# Substitutions in a minibinder against a Mycobacteriales release factor domain protein

Target sequence: MLQVLHASHNGTLYRHHLQCTADIADLIRESHLETLTSTDGEIDFWFTPSTSPGHQGVNRKATEIFLATTKFSARNVPLLRGRLVLATHTPAGELAGLTDAHMQRISQALTSITWLQSRILDARHARDERSQRRASTAENKKRLEEWWKV

Starting binder sequence: MTLARYALNNYLVEREFGGEREAVEHLEVHARGMDEADFDELIRLAPEEYRGELRRFKRRFLRRRR

This is the structural model for those sequences.
Amino acid sequence: MLQVLHASHNGTLYRHHLQCTADIADLIRESHLETLTSTDGEIDFWFTPSTSPGHQGVNRKATEIFLATTKFSARNVPLLRGRLVLATHTPAGELAGLTDAHMQRISQALTSITWLQSRILDARHARDERSQRRASTAENKKRLEEWWKV
Amino acid sequence: MTLARYALNNYLVEREFGGEREAVEHLEVHARGMDEADFDELIRLAPEEYRGELRRFKRRFLRRRR
């Protein structure tokens, strides 16, 4: 069993044990998965590139960990979206579970986010939510117009 | 997931949100453990506009490991 962290859409991190990549897909609720990795190559952030509405909300906690484990600035860090799973891999690239050292580093990453970084991320997150609401409203109106034709 | 895919994903994000130098610098870390076949897969998977840069990286990286 491999220890991973599930970063739920609501911003809570859950310890989870799984066996394979298919289990990651189940947690994320999508079969098309991609990864991004911390700068030192040790922590993998599994996500889906799907643009379905259920996968587009910003995952604040995962984004903070990614910010703190990479060299991106708070202004430039890619906003991670949807449900994520944090794991690692072997030297051969096979899925592996997080060690105690990885868990400690992730905990330290979360506590290392400065007030200024948090303010920048707050502003970016609020801007993204406004953009998402506008897109969803336009899409809903377009769908209702199509139904009127019936 | 393969080593080439891990390396490529991070490289592409670094190229998009950072710059060429930063992307290549981080590739040194993410490419550790890759052999020639892994590099060939990386280059094959990469968008055409980046393949030249990645071929040059491959040559430098593998030469140093000799």

The target was a Mycobacteriales protein containing a prokaryotic-type class I peptide chain release factor domain, and the binder was a 66-residue minibinder. The target site comprised strand residues E34–T37, D44, W46, H89 and G93, with loop residues including S38–G41, K71, F72, N76, P78, P91 and A92.

All structures and effects on binding were computed, not measured. Each round tested a substitution against the baseline, the best design up to that point. The starting design, which served as the first baseline, could not be placed reliably on the target.

## The binder's N-terminus and two helices

In round 1, T2→S was predicted to be neutral and was not kept. The serine, in the binder's N-terminal loop, formed no persistent contact with the target, and the uncertain starting pose offered no threonine contacts for comparison.

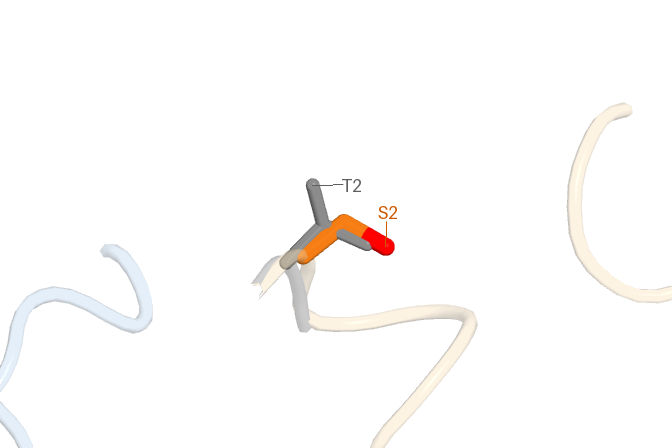
T2→S, with no target residue near enough to draw; close-ups show the old side chain in gray, the new in orange and target residues in blue. In every panel, a dashed line is a polar contact in that particular model; the text follows the consensus of the predictions, so the two can differ.

Round 2 tested H30→N in helix 2, which was predicted to be deleterious. The binder's position was uncertain with either residue, so contacts could not account for the decline.

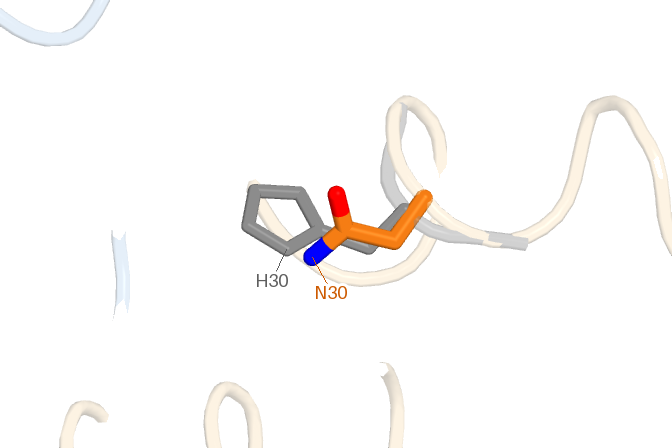
H30→N, with the old binder overlaid on the new pose and no target residue near enough to draw.

Y6→R, in round 3, was predicted to be strongly beneficial. Whereas the tyrosine design had lacked a defined pose, the arginine in helix 1 lay against target D44 and H89, formed a salt bridge with D44 and hydrogen-bonded to the G93 backbone. Its long, positively charged side chain probably anchored the helix by pairing with the acidic residue, which tyrosine cannot do. This design became the baseline.

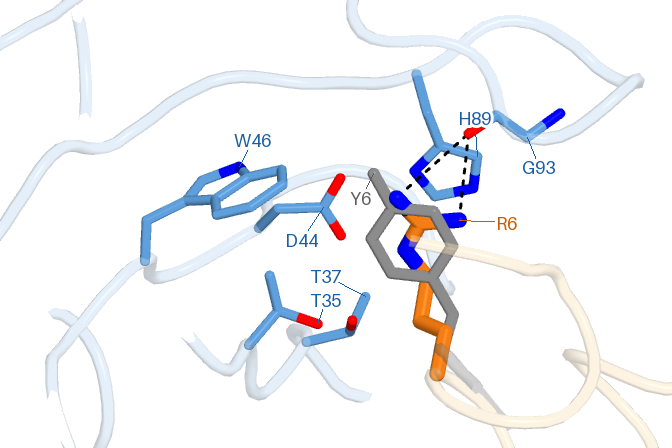
Y6→R among target T35, T37, D44, W46, H89 and G93.

## Helix 1 and the adjoining loop along the target strands

In round 4, N10→T was predicted to be deleterious. The binder's asparagine had rested against target L36 and T37, hydrogen-bonding to both the backbone and side chain of T37. Threonine kept only the backbone bond, suggesting that this shorter, branched residue could not reproduce the amide's fit.

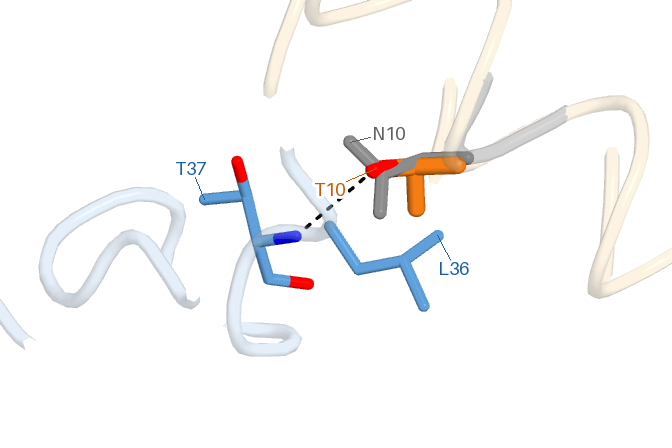
N10→T beside target L36 and T37.

The prediction for L3→I in round 5 was neutral, and the baseline stood. Leucine had contacted target A92 and G93, whereas isoleucine only grazed P91. The leucine's nonpolar contacts therefore appeared to contribute little.

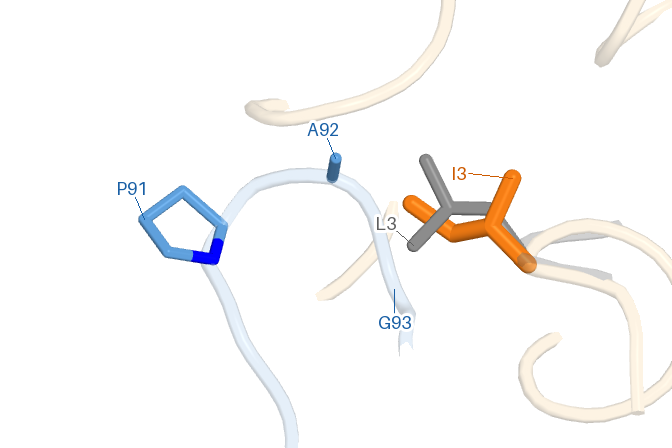
L3→I beside target P91, A92 and G93.

Round 6 introduced N10→L, with a deleterious predicted effect. Leucine lost the hydrogen bonds to target T37 and only brushed L36–T39 and F66. In helix 2, binder H26 exchanged its bond to the target S38 backbone for contact with K71, and binder H30 gained bonds to the S38 and T39 backbones, without offsetting the change. As with threonine, the likely cost was the loss of the amide's close, polar fit to the strand.

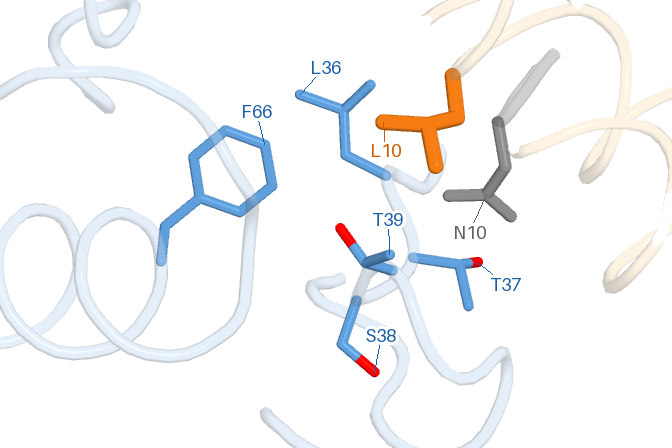
N10→L near target L36, T37, S38, T39 and F66.

R5→S was predicted to be strongly deleterious in round 7. The arginine had made only marginal contact with target E34, yet with serine the binder no longer had a reliable pose. So light a contact did not explain the size of the effect, although attraction between the opposite charges may have helped orient the helix.

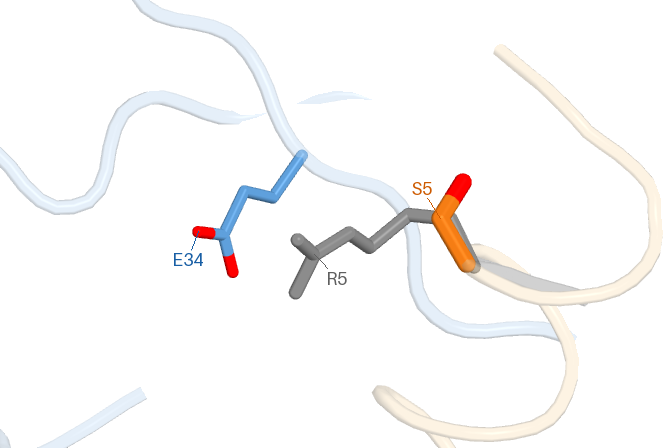
R5→S near target E34.

In round 8, M1→H was predicted to have a large deleterious effect. The binder's terminal methionine had nestled against target E34, T35 and W46. Histidine held no lasting contact, and binder H26 also lost its bond to the target S38 backbone. A flexible, hydrophobic side chain probably fitted beside the tryptophan better than a rigid, polar ring.

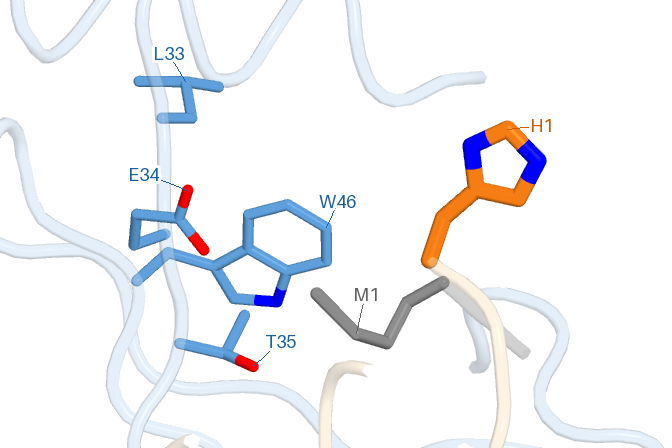
M1→H near target L33, E34, T35 and W46.

## The target loops around T39 and P91

Round 9 tested V29→N in helix 2, and the predicted effect was neutral. Like valine, asparagine contacted target D40, and it added a hydrogen bond to the T39 backbone. Binder R32 gained a bond to the D40 backbone and H30 a contact with T39, while H26 met target K71 but lost its S38 bond. These rearrangements brought no net advantage, and the substitution was not retained.

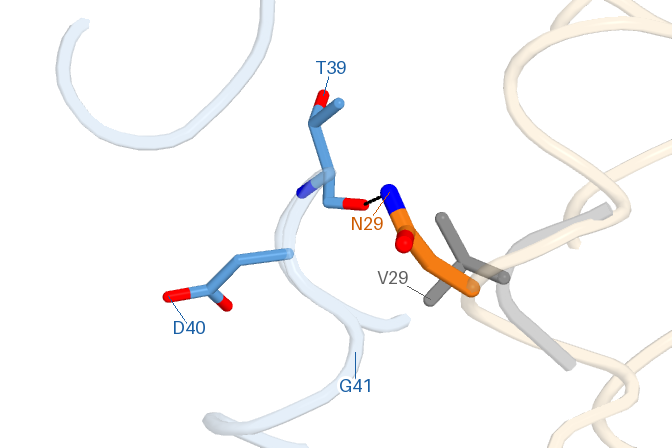
V29→N beside target T39, D40 and G41.

L3→N, in round 10, was predicted to be beneficial. The leucine's contacts with target A92 and G93 gave way to a hydrogen bond with the P91 backbone. Since isoleucine had made no difference, the gain plausibly came from offering a polar partner to the loop's backbone. The baseline now carried L3→N/Y6→R.

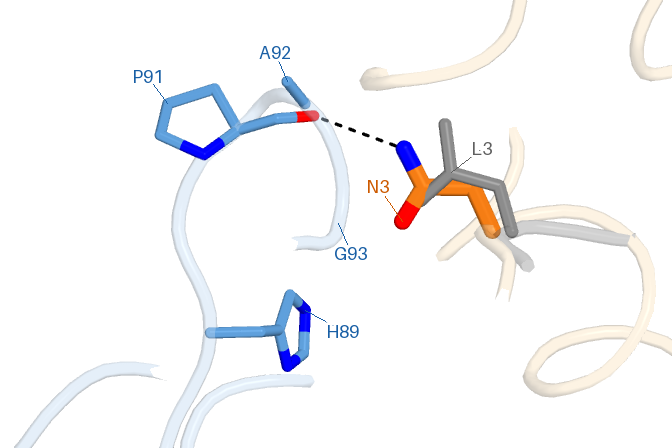
L3→N near target H89, P91, A92 and G93.

For H26→S in round 11, the prediction was neutral, leaving the baseline unchanged. The binder's histidine had hydrogen-bonded to the target S38 backbone and rested against T39, while serine maintained neither interaction. Those contacts thus seemed dispensable.

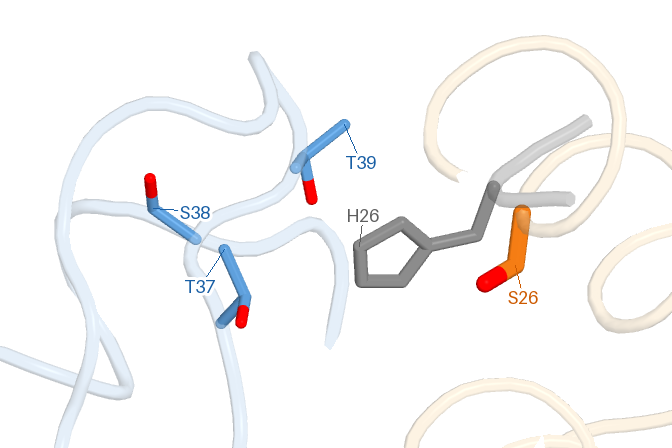
H26→S near target T37, S38 and T39.

In round 12, G33→H in helix 2 was predicted to be beneficial. Glycine had scarcely reached target P91, whereas histidine settled against it. The imidazole probably supplied a surface for the proline ring to rest on, and replacing glycine may also have steadied the helix. The baseline became L3→N/Y6→R/G33→H.

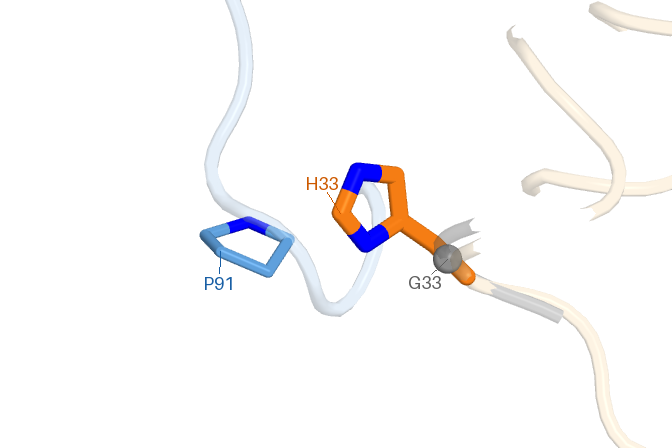
G33→H beside target P91.

## The helices facing target E34, S38 and F72

Round 13 tested R5→G, which was predicted to be deleterious. In this baseline, binder R5 formed a salt bridge with target E34. Glycine made no sustained contact, and neighboring R6 lost a hydrogen bond to target H89. As with serine, removal of the positive charge was a plausible cause, here perhaps compounded by greater helix flexibility.

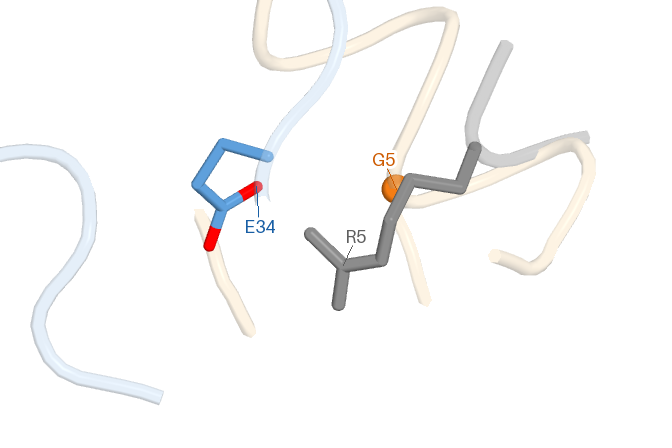
R5→G near target E34.

A deleterious effect was predicted for F17→L in round 14. The phenylalanine in helix 1 had lain against target F72 and P78. Leucine kept the P78 contact, reached target N140 and formed a hydrogen bond to N76 through its own backbone, but lost F72. The pairing of aromatic rings was apparently worth more than these replacements.

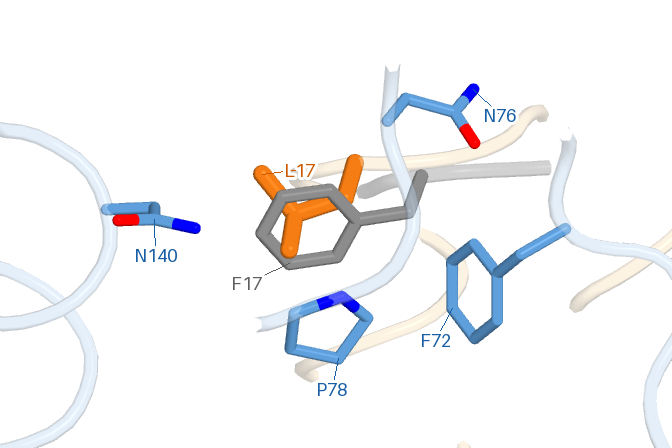
F17→L among target F72, N76, P78 and N140.

H26→A was predicted to be neutral in round 15 and was not carried forward. Alanine gave up the histidine's interactions with target S38 and T39, while binder V13 gained contact with target P78. Together with the serine result, this suggested that position 26 did not need a large or hydrogen-bonding side chain.

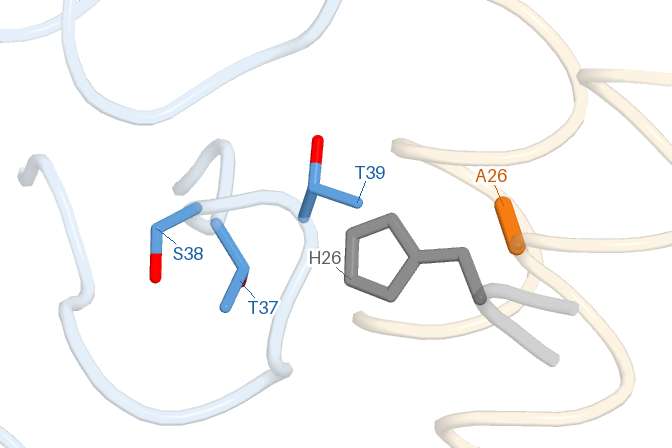
H26→A near target T37, S38 and T39.

In round 16, R5→P was predicted to be deleterious. The salt bridge to target E34 disappeared, and proline made no stable contact in its place. Binder M1 also lost contact with E34, and R6 lost its close fit against target D44 and its hydrogen bond to H89. Proline may have distorted the start of the helix, but the loss common to serine, glycine and proline was the long, cationic side chain.

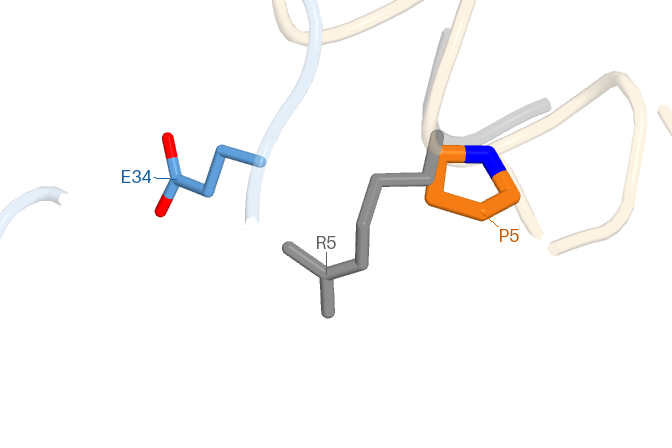
R5→P near target E34.

Round 17 introduced E14→R in helix 1, a charge reversal predicted to be neutral. Both residues contacted target F72, and arginine added a hydrogen bond to the T37 backbone. However, binder N9 lost its bond to the target T35 backbone, V13 lost contact with F72, and H26 shifted its bond from the S38 backbone to that of T39. Gains and losses may have cancelled, and the baseline was retained.

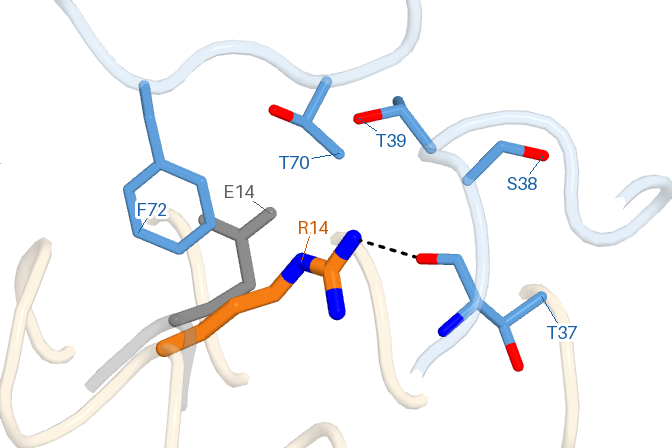
E14→R near target T37, S38, T39, T70 and F72.

## The resulting interface

The best design carried L3→N/Y6→R/G33→H. It had a confidently modelled interface and was predicted to bind far better than the starting design.

Final binder sequence: MTNARRALNNYLVEREFGGEREAVEHLEVHARHMDEADFDELIRLAPEEYRGELRRFKRRFLRRRR

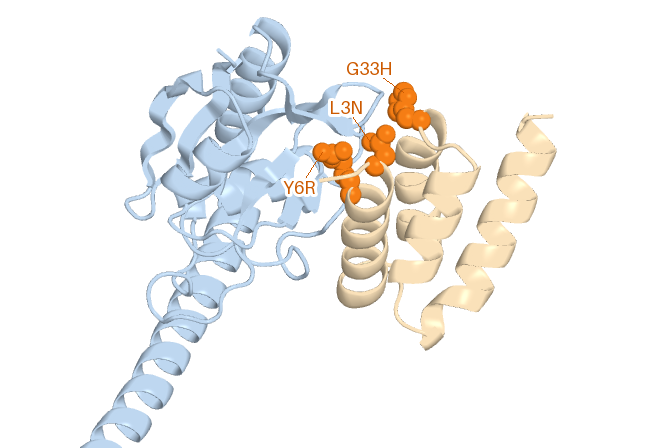
The final complex, with the target in pale blue, the binder in pale orange and side chains that differ from the start as orange spheres.

The predictions favored an interface carried mainly by helix 1 and the N-terminus. Against the target strands, they favored arginine at binder position 6 for D44, H89 and G93, arginine at position 5 for E34, an asparagine amide at position 10 for T37, and a flexible, hydrophobic methionine at position 1 beside W46. An aromatic ring at position 17 suited target F72 and P78. Target P91 was best served by a hydrogen-bonding asparagine at binder position 3 and a histidine ring at position 33.

Binder N9 bonded to target E34 and T35, V13 contacted L36 and F72, and E25 formed a salt bridge with K71, but these positions were not varied. Binder H30 contacted target T37, although its replacement was tested only before a pose was established. Positions 2, 14, 26 and 29 tolerated the substitutions tried, and extra hydrogen bonds to the target's T37–D40 backbone did not in themselves bring a predicted gain. The predictions argued against removing the positive charge at binder position 5, replacing the amide at 10 with threonine or leucine, placing histidine at 1, or exchanging the aromatic ring at 17 for leucine.